# Mutating a nanobody against the general stress protein CsbD

The target was the general stress protein CsbD from Reyranella, or possibly one domain of it.

Target sequence: MATQDQAANARKLLQQDIHVKWNKFSEQEVGAIKSNDDLVVQLVAKYGLAKDAAQRDADALLKGRSL

Starting nanobody (numbered sequentially, not by an antibody scheme): QVQLVESGGGLVQAGDSLRLSCAASGRTSGLVIMAWFRQAPGKEREFVAAILLVYTNTYYADSVRGRFTISKDNAKNTVNLRMNSLKSEDTAIYYCAARTPGSAFDGFSPSSFSYWGQGTQVTVSS

Here is the predicted structure of the unmutated complex.
Amino acid sequence: MATQDQAANARKLLQQDIHVKWNKFSEQEVGAIKSNDDLVVQLVAKYGLAKDAAQRDADALLKGRSL
Amino acid sequence: QVQLVESGGGLVQAGDSLRLSCAASGRTSGLVIMAWFRQAPGKEREFVAAILLVYTNTYYADSVRGRFTISKDNAKNTVNLRMNSLKSEDTAIYYCAARTPGSAFDGFSPSSFSYWGQGTQVTVSS
């Protein structure tokens, strides 16, 4: 219970950070991002970034957290 | 920049209720969490309650769960803390804090929050 609540809370907080940072994503689209690697893929697709730029931007926001 | 201003503190008796408000101004569109912390004399600043500003989930320290309620105004620039069944142990300076995306997140610790108000004193006499 507590560990599962901690993981769900962490995911929700990270999703909100992503949604606010990159507002071209809808809340539903953010909820569908499956992993840190998927975030990079979705940033490339939605923002037209080069992959290495998307990776750097994702790493800076994630700060070691996992989707 | 973001400025946070707390109000609603005061002197009350044990068992009373009190409502704190935190008004955010400036470039508030990037804020993701607003929270209340408190600091009693000689103690470290401790987490009280938090609310996600977009997703609206709420979180409470165990010591206040069931007695305190955090909420945001529909205008979303104001966050309130309704404090019921106050105890002398609740005496502290209460601080409003806010977080933006991209900062390291270390749970609901003070280091996770970039913006802080000046604090409002709550004193609960027995």

All structures and effects on binding described here were predicted by computation, not measured.

## 1. Pro101Leu

Pro101Leu, in the binder's CDR3, came out ahead of the starting design in the prediction. Proline had rested on target Asp17 and Val20, and leucine kept both while reaching Lys21, plausibly because its longer side chain covered more of this helical surface. CDR2 also gained contacts: binder Val54 met target Val20, binder Asn57 met target Lys12, and binder Tyr55 formed a hydrogen bond to target His19. This variant became the running best.

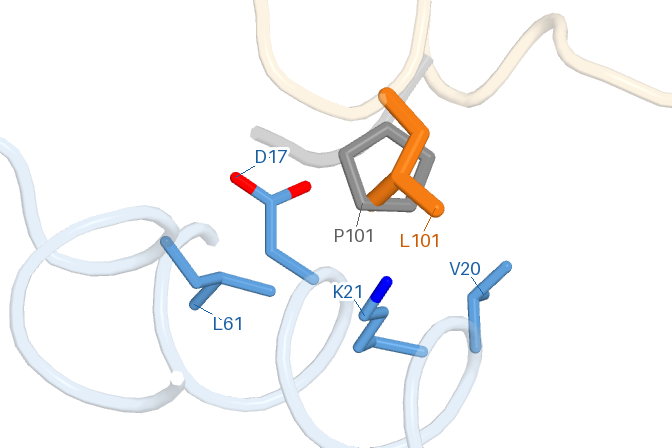
Pro101Leu beside target Asp17, Val20, Lys21 and Leu61, with the old side chain in gray, the new one in orange and target residues in blue. Only one of the repeated predictions is pictured each time, with dashes for its possible hydrogen bonds; the text goes by what most predictions agree on, which may be fewer bonds.

## 2. Phe108Tyr

Phe108Tyr, in CDR3, was predicted to make little difference. Phenylalanine had packed against target Leu13, whereas tyrosine only grazed it, and binder Tyr59 lost its own contact with that leucine. The added hydroxyl apparently had nothing to offer a nonpolar partner, and the running best kept Phe108.

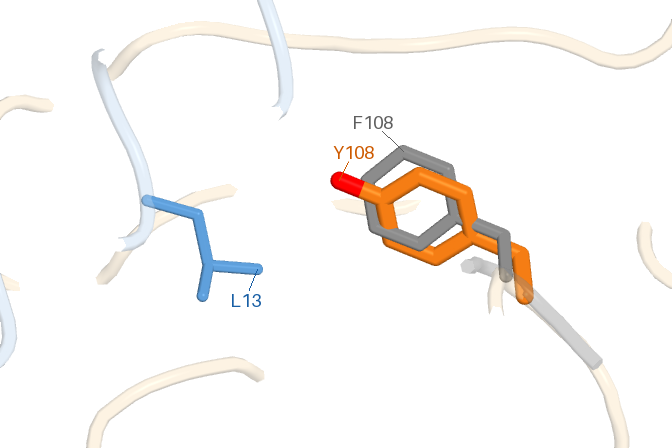
Phe108Tyr next to target Leu13.

## 3. Tyr55Leu + Arg99Gly

Tyr55Leu + Arg99Gly fell far behind the running best, with no reliable predicted complex. In CDR2, Tyr55 had lain against target Lys12, Gln15, Gln16, His19 and Glu27, hydrogen bonding to His19 and the Gln15 backbone. In CDR3, Arg99 had formed a salt bridge with target Asp17. Leucine lacks the ring and hydroxyl, and glycine lacks the charge, so either loss could have been responsible. The pair was discarded.

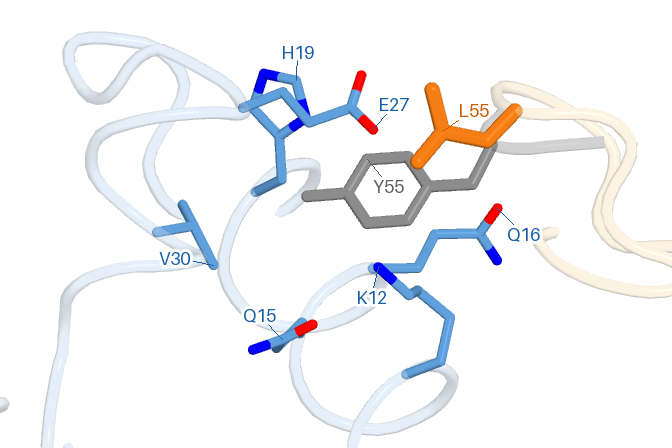
Tyr55Leu, overlaid on the earlier design's pose, with target Lys12, Gln15, Gln16, His19, Glu27 and Val30.

## 4. Val32Ile + Leu101Pro

Val32Ile + Leu101Pro was expected to hurt badly, and the variant could not be placed on the target with confidence. Val32, in CDR1, had touched target Val20 and made a backbone hydrogen bond to target Gln16. The return to proline removed the leucine that reached target Lys21, while the larger isoleucine may have crowded the site near Val20. Neither mutation was kept.

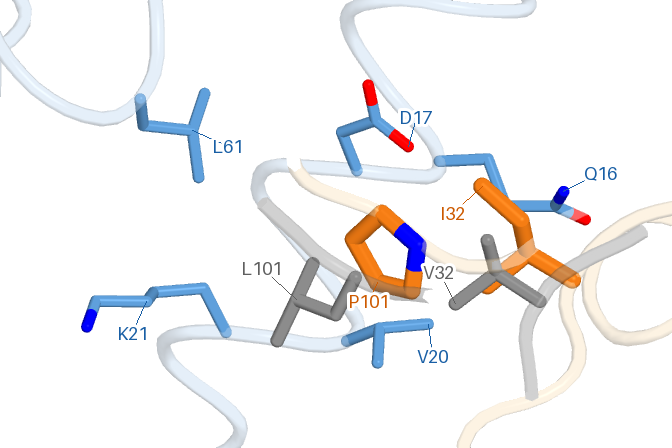
Val32Ile and Leu101Pro with target Gln16, Asp17, Val20, Lys21 and Leu61.

## 5. Leu53Asp + Gly102Lys

Leu53Asp + Gly102Lys was predicted to be very harmful and left the binding mode uncertain. Leu53, in CDR2, had only brushed target Gln16, while the backbone of Gly102, in CDR3, had hydrogen bonded to target Lys63. A lysine beside Lys63 might have been repelled, and an aspartate might have unsettled CDR2, but the two effects could not be separated. The running best was unchanged.

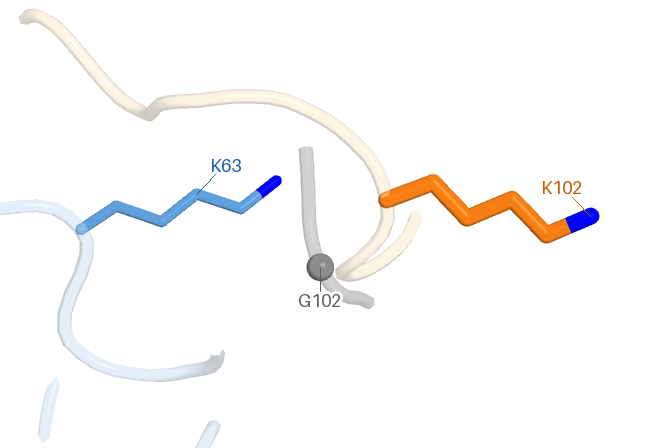
Gly102Lys, overlaid on the earlier design's pose, near target Lys63.

## 6. Tyr55Asn

Tyr55Asn came out far behind in the prediction, yielding no dependable pose, and was rejected. As a single mutation, it showed that replacing this tyrosine could be enough to undermine the modelled complex. Asparagine can form hydrogen bonds, but it was probably too short to reach target Gln15 and His19 in the same way, and it had no broad ring to lay against the helices.

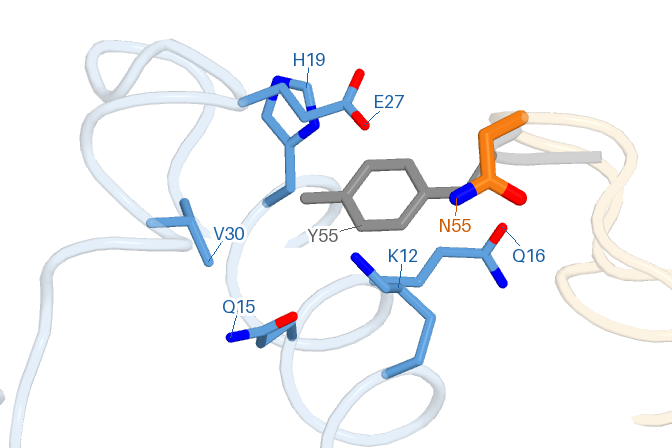
Tyr55Asn, overlaid on the earlier design's pose, among target Lys12, Gln15, Gln16, His19, Glu27 and Val30.

## 7. Tyr55Thr + Leu101Tyr

Tyr55Thr + Leu101Tyr was also expected to hurt severely, with no convincing arrangement of the two proteins. Threonine retained a hydroxyl at binder position 55, but held it much closer to the backbone than tyrosine did. At position 101, a bulky ring replaced the leucine that had fitted against target Asp17, Val20 and Lys21. Losing Tyr55 may have sufficed, so the dropped pair said little about Tyr101.

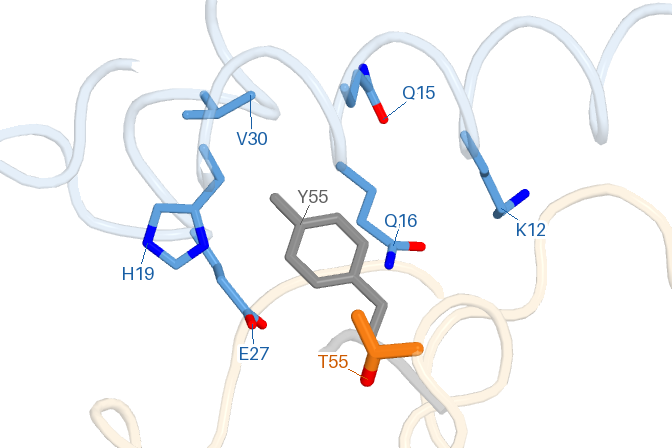
Tyr55Thr with target Lys12, Gln15, Gln16, His19, Glu27 and Val30.

## 8. Tyr59Phe

Tyr59Phe, in CDR2, was predicted to be harmless but brought no gain. Tyrosine had contacted target Asn9 and Leu13, and phenylalanine retained only Asn9. The hydroxyl had made no hydrogen bond to the target, which may explain why it was dispensable. Tyr59 stayed in the running best.

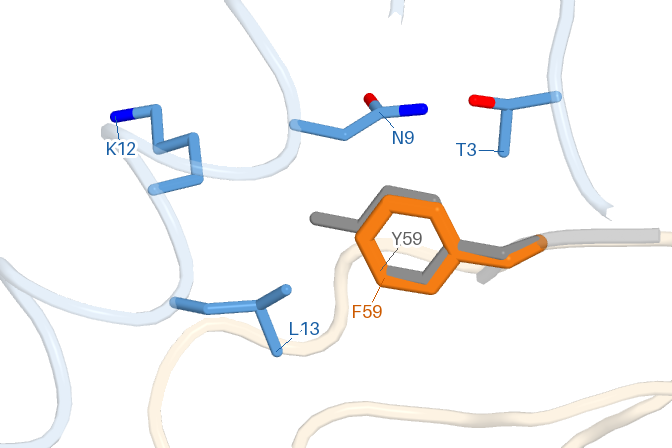
Tyr59Phe near target Thr3, Asn9, Lys12 and Leu13.

## 9. Tyr59Arg + Phe105Tyr

With Tyr59Arg + Phe105Tyr, the design dropped far behind and lost any trustworthy predicted pose. Binder Tyr59 and the CDR3 residue Phe105 had both leaned on target Leu13, and Tyr59 also on Asn9. The mutations added a positive charge and a hydroxyl around that leucine, perhaps spoiling a largely nonpolar fit. Neither could be singled out, and both were abandoned.

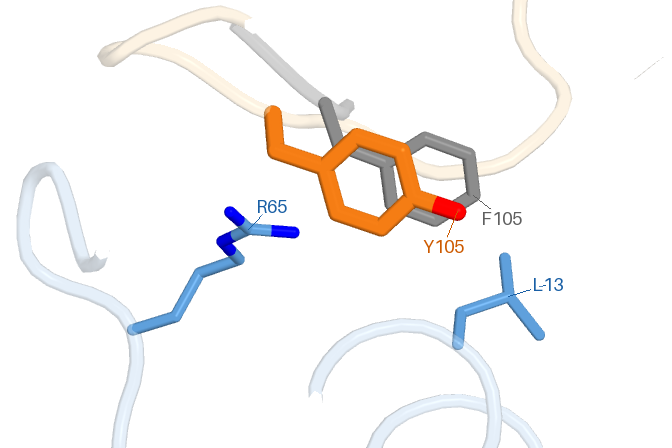
Phe105Tyr, overlaid on the earlier design's pose, with target Leu13 and Arg65.

## 10. Arg99Lys + Ala104Val

Arg99Lys + Ala104Val was predicted to be strongly harmful, and no credible complex emerged. Binder Arg99 had paired with target Asp17 despite the like charge of target Arg65 nearby. Lysine preserved the charge, but not arginine's reach or its flat, hydrogen-bonding guanidinium group. Ala104, in CDR3, had scarcely met target Lys63, and the effect of enlarging it was unresolved. The running best stood.

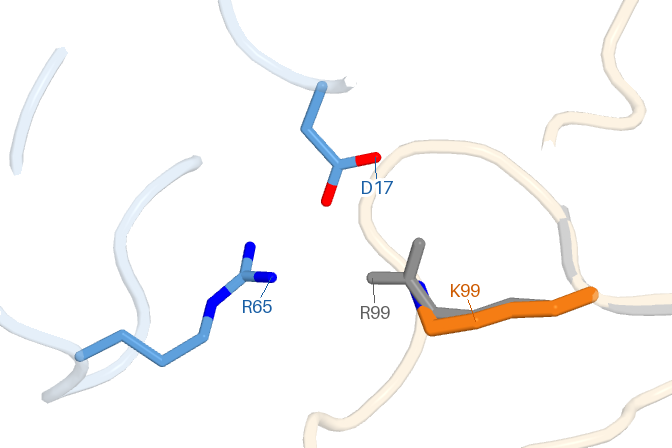
Arg99Lys, overlaid on the earlier design's pose, with target Asp17 and Arg65.

## 11. Leu52Tyr + Arg99Asn

Leu52Tyr + Arg99Asn finished far behind in the prediction, again without a well-defined binding mode. Leu52, in CDR2, had nestled against target Lys12, Leu13 and Gln16, where tyrosine may have been too large. Neutral asparagine at position 99 could not form the salt bridge to target Asp17. Either explanation was plausible, and the variant was set aside.

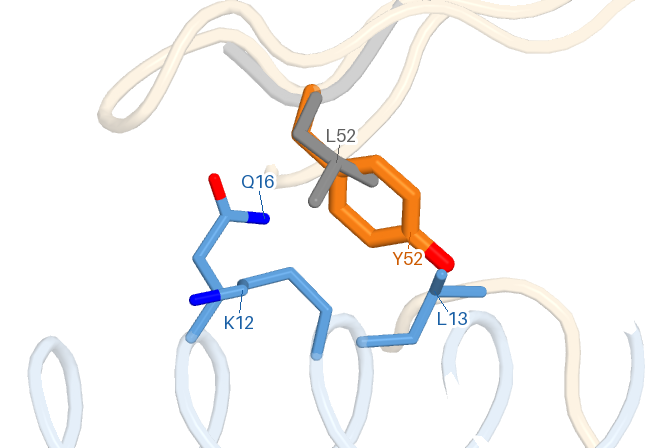
Leu52Tyr, overlaid on the earlier design's pose, against target Lys12, Leu13 and Gln16.

## 12. Ile33Ser + Phe105Ala

Ile33Ser + Phe105Ala was predicted to be helpful. Both Ile33, in CDR1, and Phe105 had packed against target Leu13. Afterwards, Ser33 had no consistent target contact and Ala105 touched target Arg65 instead. These contacts did not explain the gain, although removing bulk may have let the loops settle more comfortably. Both mutations entered the running best, with no way to credit either alone.

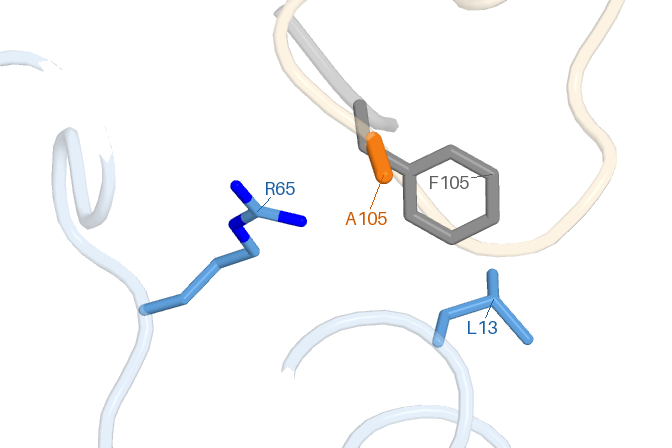
Phe105Ala with target Leu13 and Arg65.

## 13. Val32Ala + Tyr55Phe

Val32Ala + Tyr55Phe came out far behind the updated running best in the prediction. Both binder positions kept their backbone hydrogen bonds to target Gln16, but Ala32 no longer reached target Val20. Phe55 preserved the ring's packing while losing the hydrogen bonds to target His19 and the Gln15 backbone. The result suggested that the hydroxyl mattered, though the lost Val20 contact could equally have contributed. Val32 and Tyr55 were retained.

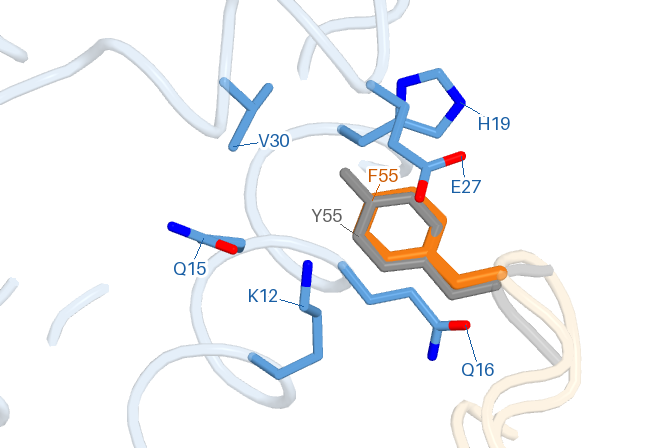
Tyr55Phe among target Lys12, Gln15, Gln16, His19, Glu27 and Val30.

## 14. Arg99Lys + Leu101Val

Arg99Lys + Leu101Val was expected to hurt considerably. Lys99 made no salt bridge with target Asp17 and only skimmed target Leu13. The shorter Val101 touched target Asp17 and Val20, where leucine had touched Asp17 and Lys21. Elsewhere, binder Gly102 and Ser103 gained backbone hydrogen bonds to target Asp17 and Arg65, respectively, while binder Ala105 left Arg65. The new bonds evidently did not offset the losses, and the pair was not adopted.

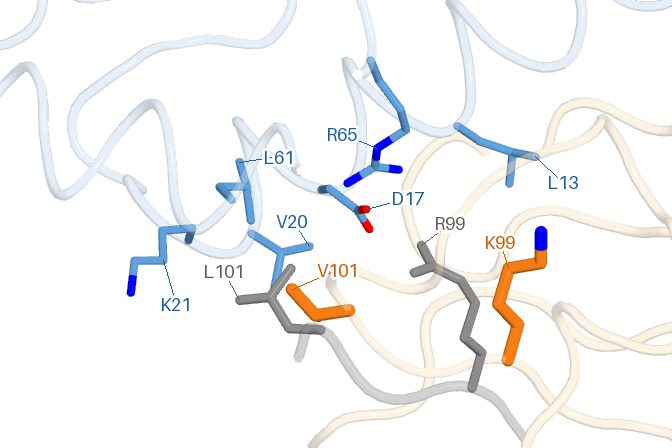
Leu101Val and Arg99Lys with target Leu13, Asp17, Val20, Lys21, Leu61 and Arg65.

## 15. Val32Thr

Val32Thr was predicted to be harmful. Threonine kept both the backbone hydrogen bond to target Gln16 and the packing against target Val20, so no lost contact accounted for the decline. Because the two side chains are similar in shape, a likely cost was placing a hydroxyl, instead of a methyl group, near nonpolar Val20. The running best kept valine.

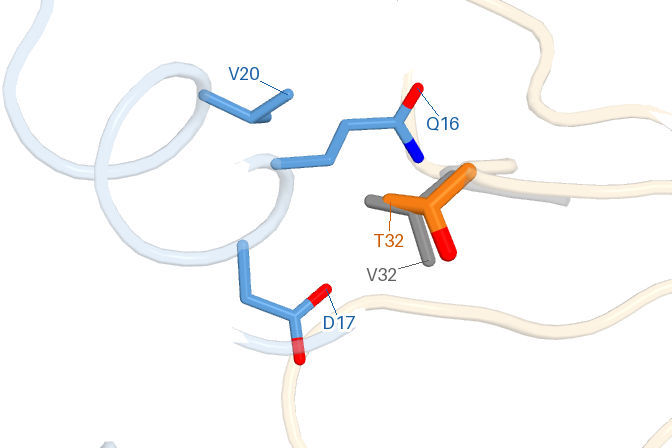
Val32Thr beside target Gln16, Asp17 and Val20.

## 16. Gly102Ser + Phe113Tyr

Gly102Ser + Phe113Tyr, both in CDR3, came out ahead in the prediction. Gly102 had no persistent target contact in the running best, whereas Ser102 made a backbone hydrogen bond to Lys63 in a target loop. Binder Leu101 gained a backbone hydrogen bond to the same lysine, and binder Ala104 packed against Lys63 and Arg65, although Ala105 lost its Arg65 contact.

Serine, being less flexible than glycine, may have steadied CDR3. Position 113 made no lasting target contact with either side chain, but an indirect contribution could not be excluded. Both mutations were carried forward.

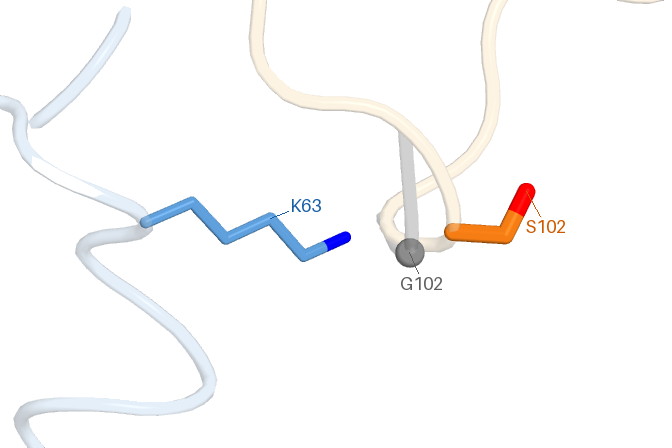
Gly102Ser next to target Lys63.

## 17. Arg99Lys

Arg99Lys, made on its own, was predicted to be highly harmful. The salt bridge to target Asp17 disappeared, and lysine found no stable partner on the target. Binder Leu101, Ser102 and Ala104 also lost their contacts with target Lys63. Positive charge alone was therefore insufficient, and arginine's geometry probably both engaged Asp17 and helped position CDR3. Arg99 was kept.

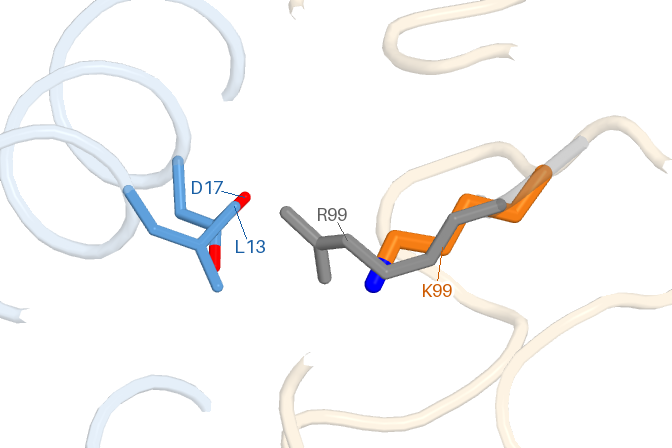
Arg99Lys with target Leu13 and Asp17.

## 18. Leu52Met + Ser103Tyr

Leu52Met + Ser103Tyr came out behind in the prediction. Met52 kept leucine's contacts with target Leu13 and Gln16 and added Lys12. In CDR3, Ser103 had lightly touched target Lys63, while Tyr103 had no regular target contact. Methionine's flexibility or tyrosine's bulk may have carried a cost, but the contacts did not settle which. Neither mutation was retained.

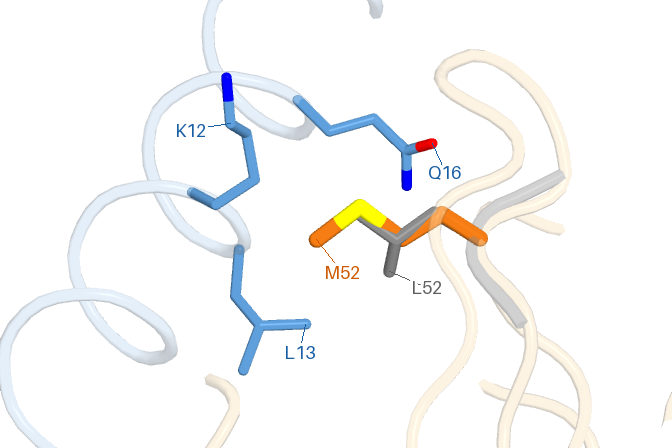
Leu52Met against target Lys12, Leu13 and Gln16.

## The best design and what the target favors

The best design overall came from trial 16 and carried Ile33Ser + Pro101Leu + Gly102Ser + Phe105Ala + Phe113Tyr. It came out far ahead of the starting nanobody in the prediction, with a confidently modelled interface.

Final sequence: QVQLVESGGGLVQAGDSLRLSCAASGRTSGLVSMAWFRQAPGKEREFVAAILLVYTNTYYADSVRGRFTISKDNAKNTVNLRMNSLKSEDTAIYYCAARTLSSAADGFSPSSYSYWGQGTQVTVSS

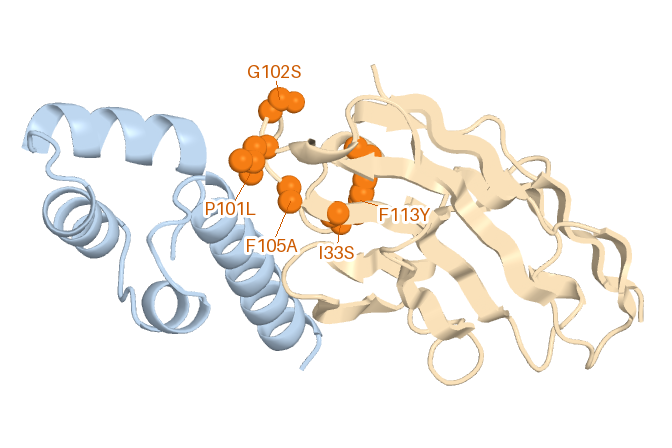
The final complex, with the target in pale blue, the binder in pale orange and the side chains that differ from the start as orange spheres.

The predictions favored two anchors on the target's helical surface, each supported by a single mutation. One was tyrosine at binder position 55, its ring spanning target Lys12 to His19 and Glu27, with hydrogen bonds to His19 and the Gln15 backbone. The other was arginine at binder position 99, paired with target Asp17.

Around these anchors, the predictions favored nonpolar side chains of moderate size: binder Val32 against target Val20, Leu52 against Leu13 and Gln16, and Leu101 across Asp17, Val20 and Lys21. The backbones of binder Val32, Val54 and Tyr55 hydrogen bonded to target Gln16. Tyrosine and phenylalanine served about equally at binder positions 59 and 108, near target Asn9 and Leu13. Small residues suited the rest of the CDR3 contact, with Ser102 and Ala104 meeting the target's Lys63 and Arg65 loop and Ala105 resting on Leu13.

The clearest things to avoid, according to the predictions, were replacing Arg99 even with lysine, shrinking Tyr55 and making position 32 polar. Added bulk or charge near target Leu13 and Lys63 also looked unfavorable, though that evidence came from paired mutations.